The starting design is a 121-residue nanobody directed at a glyoxalase/bleomycin resistance protein/dioxygenase superfamily protein from Bacteroidota. All structures and binding outcomes here are a model's in silico predictions, not measurements.

Target sequence: MTFRYARHTTDLKRIEKFYTEIVGLQKLGSFEAHEEYDGIFLGIPGLDWHLEFTVSPEKPHSKFDEDDILVFYKDSPAELASMRSIIERHHIPFETPKNPYWSRYGLMISDPDGYKIMFALKHQS

Starting nanobody: QVQLQESGGGLVQAGGSLRLSCAASGTIVSTVNVGWYRQAPGKEREFVAAIVSDGMTIYADSVKGRFTISRDNAKNTVYLQMNSLKPEDTAVYYCAVALDEAAIFHKPDYWGQGTQVTVSS

Here is the predicted structure of the unmutated complex.
């Protein structure tokens, strides 16, 4: 199964910086002025998923809940510890998950648009 | 079933131009996603550019502004116009078809045999 997450945003450069420098994704490609949309693709080459972010003349009318979460699983405690260090160096505050299930299993932050991002260990949940 | 034939490769000096062609059979290029990929010696194959079935064009940062992908539906052919070539563009260039758009970045379904592009300084 192939998966793509597509989301409207206001600032592609700010989003790219966050997902490449904090989350550790690569910029896979971009497009400009397609039906008045510009966009970027972020992911890991060869994996069967990626993220897409777009901007258009109209601003996003995003509505989301604090329980709307993207979860990135790490393979080891060492990788999760490395993630914590990256987040701290960028002075990004950690947040307390609303659903207490997540409080014991990882790190939560917000992306530049306020969406919740979780980093968790595989094999914990 | 799906067959892809690249052509137009060669030797060119830095700053020069080449146009690669990908002639397809067994599929209609306007109904699928067609991409160009390249592999330099000792490196992994990397994405260069793609044209989606609806006509959207996607570029890697390393070629944006220098390369242009296009499609001629009457000839069932996709082109890669490569301008302002640099020695770093030296690679075997492959055409590929992805039946799903998401496959452009992870695993295209059908591949051509490749054409060599060599850019001398």
């Amino acid at each position: 199964m192939t998966f793509r997450y597509a989301r409207h945003t206001t600032d592609l450069k700010r989003i790219e910086k966050f997902y490449t420098e904090i989350v550790g994704l690569q910029k896979l490609g971009s497009f400009e002025a397609h039906e008045e949309y510009d966009g970027i693709f972020l992911g890991i080459p060869g994996l069967d998923w990626h993220l897409e972010f777009t901007v258009s003349p109209e601003k996003p009318h995003s509505k989301f809940d604090e329980d709307d979460i993207l979860v990135f699983y790490k393979d080891s405690p060492a990788e999760l510890a490395s993630m914590r260090s990256i987040i701290e160096r960028h002075h990004i505050p950690f947040e307390t998950p609303k659903n207490p299930y997540w409080s014991r299993y990882g790190l939560m932050i917000s992306d530049p648009d306020g969406y919740k991002i979780m980093f968790a260990l595989k094999h914990q949940s | 079933q799906v067959q892809l034939q690249e052509s137009g490769g060669g030797l060119v000096q830095a700053g020069g131009s080449l146009r690669l062609s990908c002639a397809a059979s067994g599929t209609i290029v306007s109904t699928v996603n067609v991409g160009w990929y390249r592999q330099a010696p000792g490196k992994e194959r990397e994405f260069v550019a793609a044209i989606v079935s609806d006509g959207m064009t996607i570029y890697a940062d390393s070629v944006k502004g220098r390369f242009t992908i296009s499609r001629d539906n009457a000839k069932n052919t996709v082109y890669l116009q490569m301008n302002s070539l640099k020695p770093e563009d030296t690679a075997v260039y492959y055409c590929a078809v992805a039946l799903d758009e998401a496959a452009i970045f992870h695993k295209p379904d059908y591949w051509g045999q490749g054409t060599q592009v060599t850019v001398s300084s």

Numbering runs sequentially along each chain and follows no antibody scheme. The binder's CDR2 lies against the target's strands: Asp54 hydrogen-bonds to target His34, Met56 rests on Phe31 and His34, Ile58 covers Gly29, Ser30 and Phe41, and Tyr59 pairs its backbone with Ser30. Framework residues Asp61 and Lys64 form salt bridges with target Lys27 and Glu32, respectively.

In CDR3, Glu101 pairs with target Arg4, and Ala102 meets Thr2. Phe105 sits against target Leu28 and Phe41 and makes a backbone hydrogen bond with Gly46, while His106 leans on the target's Gly46–Asp48 loop.

Problem: What does D54G+G55D+Y59F, all in CDR2, do to the starting design?

Solution: Predicted binding is essentially unchanged, and the starting design stays. Gly54 loses the hydrogen bond to target His34, and Asp55 only grazes that residue. Phe59 keeps the backbone bond with target Ser30, which needs no tyrosine hydroxyl.

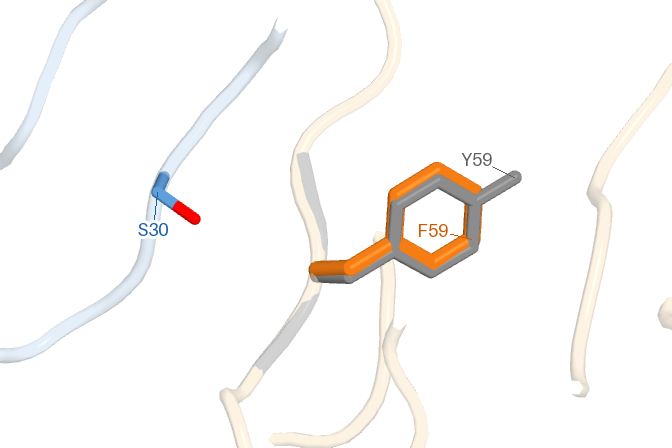
Y59F beside target Ser30, with the old side chain in gray, the new one in orange and the target in blue. Each close-up shows one of several predicted models, with close polar atoms joined by dashes; the text follows the consensus of the predictions, so the two can differ.

Problem: Does adding a hydroxyl to CDR3 with A103S matter?

Solution: The mutant performs about the same in silico and is set aside. Neither alanine nor serine makes a lasting contact with the target, so the hydroxyl has no evident partner there.

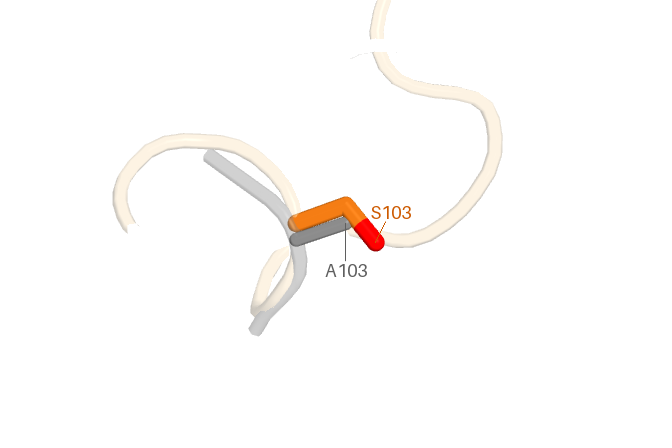
A103S, with no target residue near enough to draw.

Problem: How does A102D, which adds a negative charge to CDR3, fare?

Solution: It is computed to be neutral and is not kept. Asp102 trades contact with target Thr2 for a salt bridge to Arg4 and packing against His50. Binder His106 also gains hydrogen bonds to the backbone of target Leu47 and Trp49. The cost of stripping water from polar groups may offset these gains.

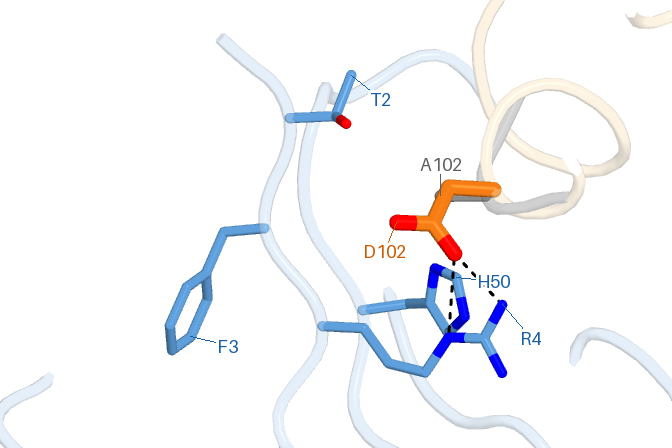
A102D with target Thr2, Phe3, Arg4 and His50.

Problem: What follows when E101N removes a charge from CDR3?

Solution: Predicted binding holds level, so Glu101 stays. The salt bridge to target Arg4 becomes a hydrogen bond, and binder His106 picks up contacts with target Leu47, Trp49 and His50. The charge at position 101 appears dispensable.

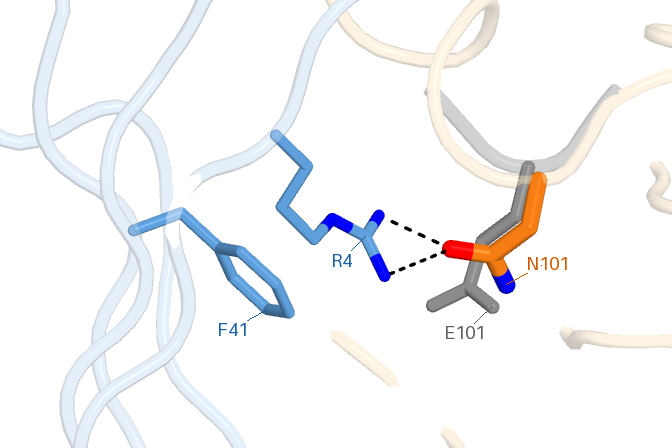
E101N with target Arg4 and Phe41.

Problem: What about reversing a CDR2 charge with D54R?

Solution: The prediction hardly moves, and the substitution is dropped. Arg54 gives up the hydrogen bond to target His34 and brings a positive charge near target Arg4. Both changes look costly, so the contacts do not explain this tolerance.

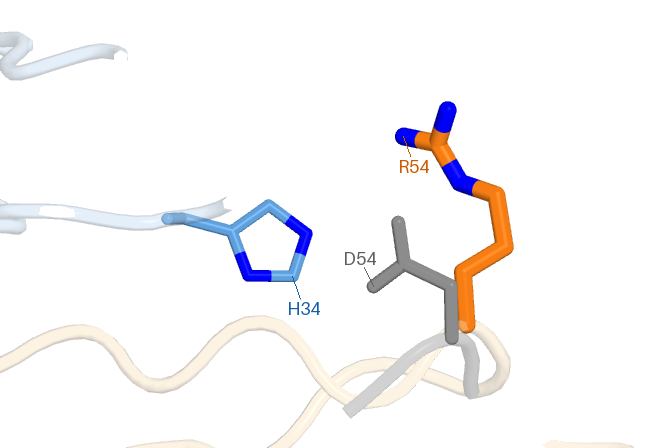
D54R beside target His34.

Problem: H106G removes a CDR3 side chain altogether. What is the effect?

Solution: The mutant is predicted to bind better and becomes the best design so far. Histidine lies against target Gly46, Leu47 and Asp48, whereas glycine only brushes Gly46 and Leu47. The ring may have crowded this loop, or glycine's flexibility may let CDR3 settle more easily. A contact is not necessarily a contribution.

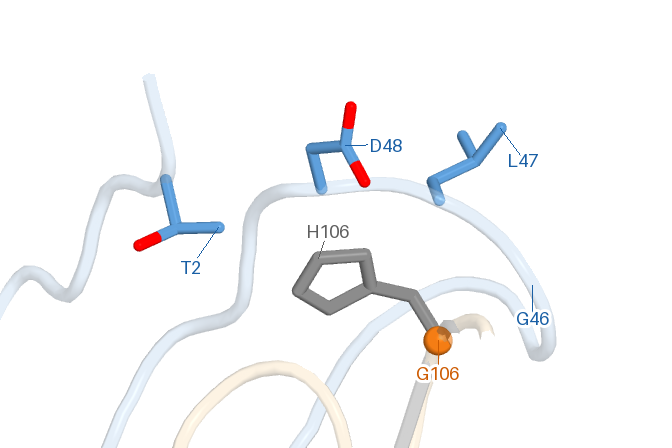
H106G with target Thr2, Gly46, Leu47 and Asp48.

Problem: How does M56I+T57P+G106H, spanning CDR2 and CDR3, compare with the Gly106 design?

Solution: It is predicted to bind far worse and is discarded. Ile56 still meets target Phe31 and His34, and Pro57 stays as peripheral as threonine, but binder Ile58 loses contact with target Ser30. His106 returns to the target loop, undoing the previous gain. Branched isoleucine and rigid proline could also strain CDR2, though this mutant cannot apportion the loss.

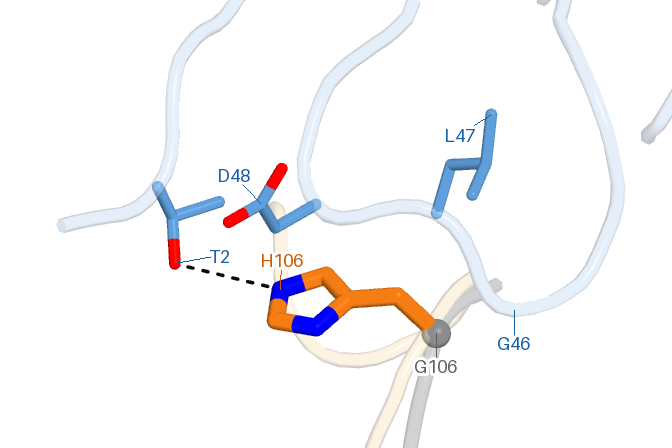
G106H with target Thr2, Gly46, Leu47 and Asp48.

Problem: What happens when Y59E swaps a CDR2 ring for an acid?

Solution: Predicted binding is unchanged, and Tyr59 remains. The hydrogen bond with target Ser30 runs between backbones, so glutamate makes it too. Binder Glu101 gains some packing against target Arg4, without evident benefit.

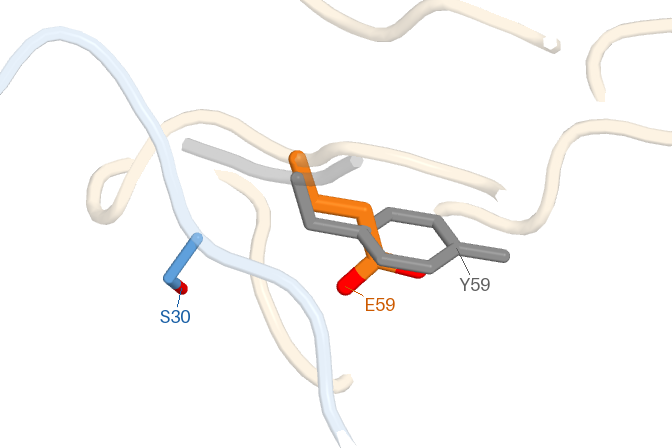
Y59E beside target Ser30.

Problem: E101M makes a CDR3 position nonpolar. How does the complex respond?

Solution: The substitution is predicted to stabilize the complex and joins Gly106 in the best design so far. In place of the salt bridge, Met101 lies against target Arg4 and Phe41. Arginine has a hydrocarbon stem as well as a charge, and a long, flexible side chain can cover both it and a nearby ring. Since asparagine made no difference, the gain probably comes from packing more than from charge removal.

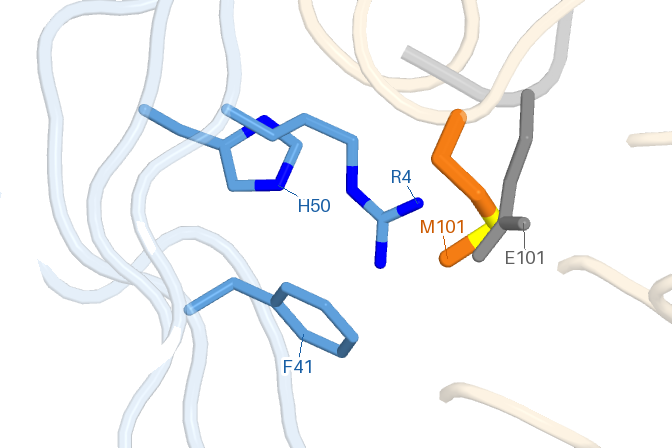
E101M with target Arg4, Phe41 and His50.

Problem: Does K107N, late in CDR3, change the prediction?

Solution: The mutant comes out about even in silico, so Lys107 is retained. Lysine only skims the target loop, while asparagine hydrogen-bonds to Asp48 and to the backbone of Gly46. These bonds may simply replace ones that both partners make with water.

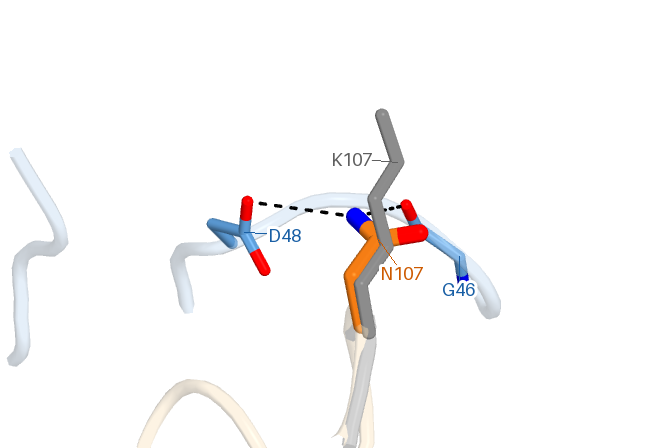
K107N with target Gly46 and Asp48.

Problem: What results from V52A+M56R+G106H, in CDR2 and CDR3?

Solution: Predicted binding is reduced, and none of these is kept. Position 52 has no stable target contact either way. Arg56 preserves packing on target Phe31 and His34 and adds a salt bridge to Glu52, though close to positive Arg4. His106 again rests on the target loop, hydrogen-bonding to Gly46, while binder Asp54 and Asp100 lose contacts with target His34 and Thr2, respectively. The restored histidine is a plausible cause, but it is not isolated here.

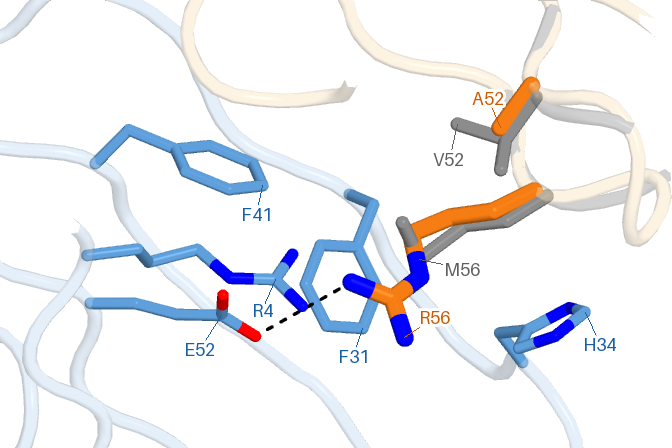
M56R+V52A with target Arg4, Phe31, His34, Phe41 and Glu52.

Problem: What does M56I do in CDR2 on its own?

Solution: It is computed to be unfavorable, so Met56 stays. Both side chains contact target Phe31 and His34, but the hydrogen bond from binder Asp54 to His34 disappears. Losing that bond was harmless earlier, so the likelier cause is isoleucine's shorter, branched shape.

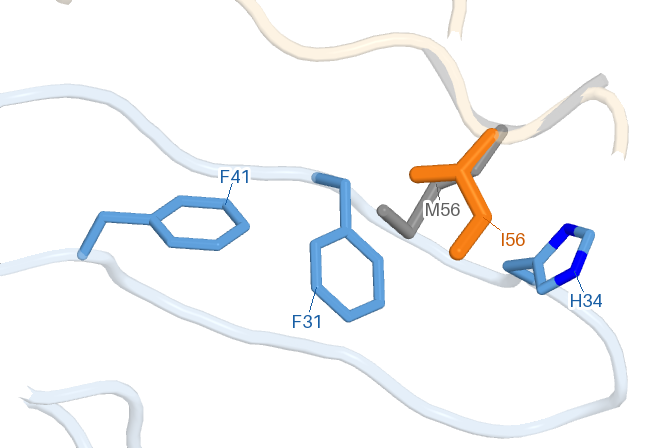
M56I with target Phe31, His34 and Phe41.

Problem: F105Y adds a hydroxyl to a CDR3 ring. What does it do?

Solution: Predicted binding is sharply reduced, and the mutant is rejected. Tyrosine keeps phenylalanine's contacts with target Leu28, Phe41 and His50, and the backbone bond with Gly46, so contacts alone do not explain the drop. Plausibly, the hydroxyl is buried in a snug, largely nonpolar site without a partner.

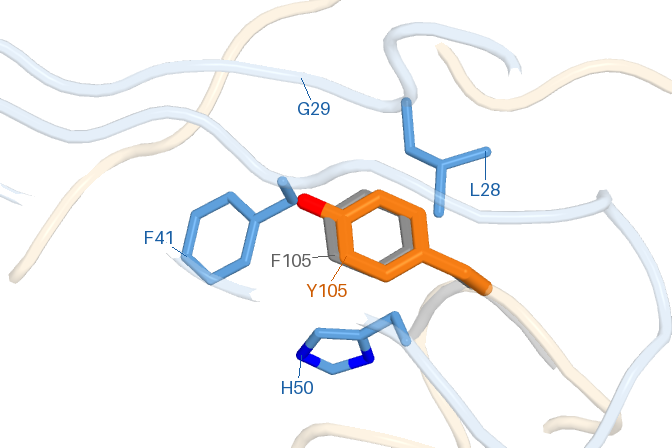
F105Y with target Leu28, Gly29, Phe41 and His50.

Problem: How does the larger ring of F105W fare at the same position?

Solution: It underperforms in silico, though less severely than tyrosine, and Phe105 stays. The target partners and backbone bond are again preserved. Tryptophan may suit the site's hydrophobic character while fitting its shape poorly.

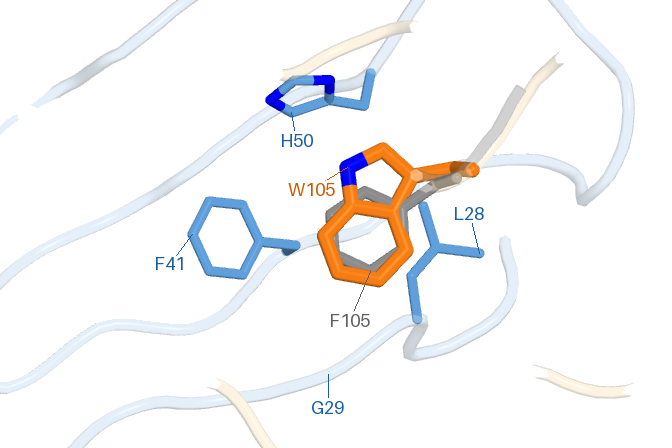
F105W with target Leu28, Gly29, Phe41 and His50.

Problem: What comes of D54Q, a longer, neutral side chain in CDR2?

Solution: There is no appreciable change in predicted binding, and Asp54 remains. Glutamine loses the hydrogen bond to target His34 and scarcely reaches it. As with glycine and arginine here, that bond seems to count for little.

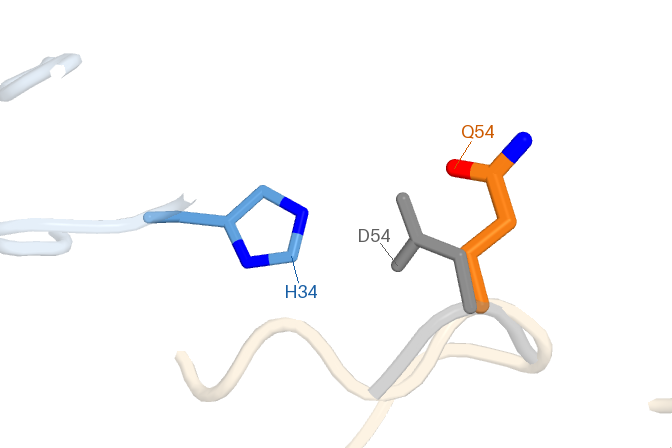
D54Q beside target His34.

Problem: How does Y59D, a short acid in CDR2, compare with the best design so far?

Solution: It is predicted to bind about equally and is not adopted. The backbone bond with target Ser30 survives once more. Elsewhere, binder Ala102 gains packing on target Arg4, while binder Lys64 loses packing on target Glu32.

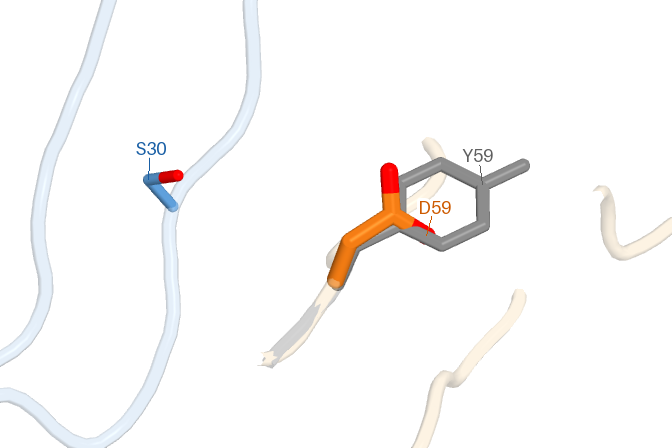
Y59D beside target Ser30.

Problem: What is the effect of M56R+T57H+A103Q, across CDR2 and CDR3?

Solution: The mutant outperforms the best design so far in silico, and all three substitutions are carried forward. Arg56 keeps methionine's contacts with target Phe31 and His34 and forms a salt bridge with Glu52, despite nearby Arg4. His57 remains marginal, while Gln103 reaches target Thr2, which alanine did not. Binder Ala102 gains contact with target Arg4, the Lys107 backbone bonds to target Asp48, and Asp54 loses its bond to target His34. No single substitution can be credited, especially as Arg56 also appeared in a losing combination.

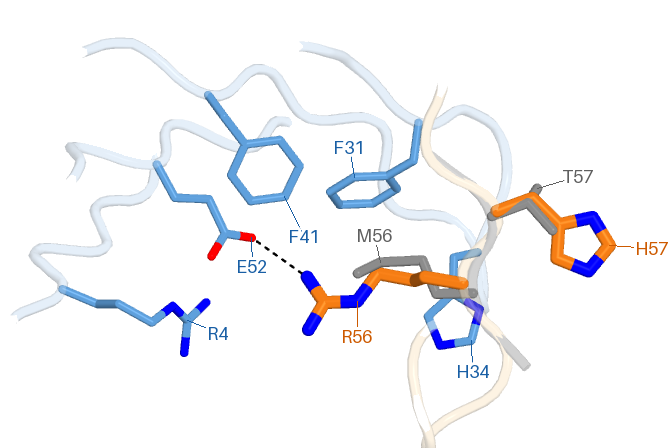
M56R+T57H with target Arg4, Phe31, His34, Phe41 and Glu52.

Problem: What happens with I58D+F105G+G106V, again in both loops?

Solution: The combination is predicted to destabilize the complex greatly and is discarded. The model finds no reliable placement for it, so new contacts cannot be described. It puts a charge where Ile58 covered target Gly29 and Phe41, removes the Phe105 ring, and adds bulk beside the target loop at position 106. Any of these could contribute.

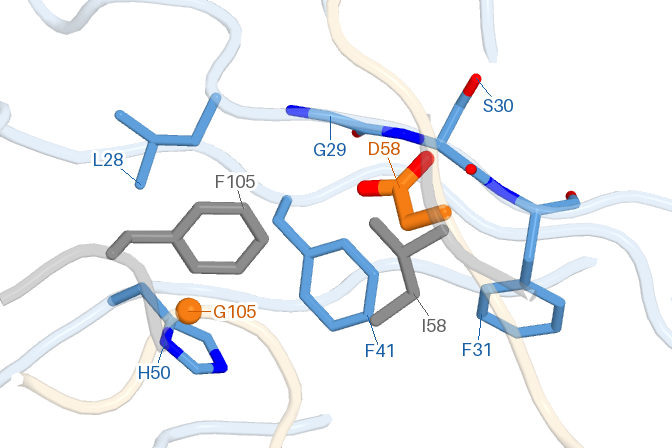
F105G+I58D laid onto the earlier design's pose, with target Leu28, Gly29, Ser30, Phe31, Phe41 and His50.

The best design overall is M56R+T57H+E101M+A103Q+H106G. It is predicted to bind far better than the start, with a confidently modelled interface.

Final nanobody: QVQLQESGGGLVQAGGSLRLSCAASGTIVSTVNVGWYRQAPGKEREFVAAIVSDGRHIYADSVKGRFTISRDNAKNTVYLQMNSLKPEDTAVYYCAVALDMAQIFGKPDYWGQGTQVTVSS

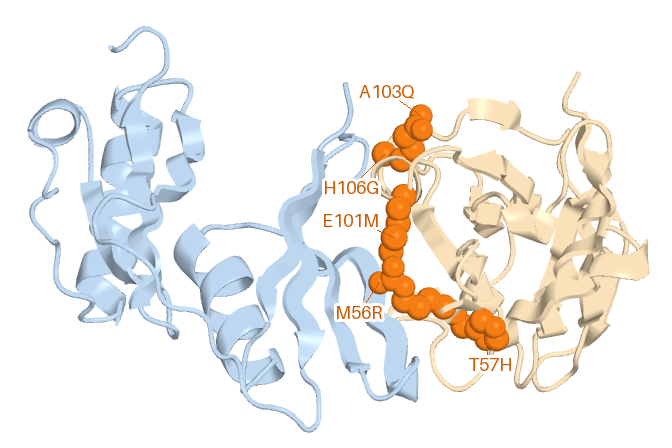
The final complex, with the target in pale blue, the binder in pale orange and side chains that differ from the start as orange spheres.

The predictions favor a binder that surrounds target Phe41 with nonpolar side chains: isoleucine at 58, methionine at 101 and phenylalanine at 105, where tryptophan and especially tyrosine are best avoided. Beside the target's Gly46–Asp48 loop, they prefer glycine to histidine at 106. Over target Phe31 and His34, they favor a long side chain at 56 rather than isoleucine: either methionine or, together with His57 and Gln103, an arginine that reaches target Glu52.

Binder position 59 contacts the target through its backbone and, like position 54, tolerates varied side chains. The framework salt bridges from Asp61 and Lys64 persist, though their worth is untested. Extra polar bonds from position 102 or 107 bring no predicted gain by themselves, so this target appears to reward well-fitted packing most.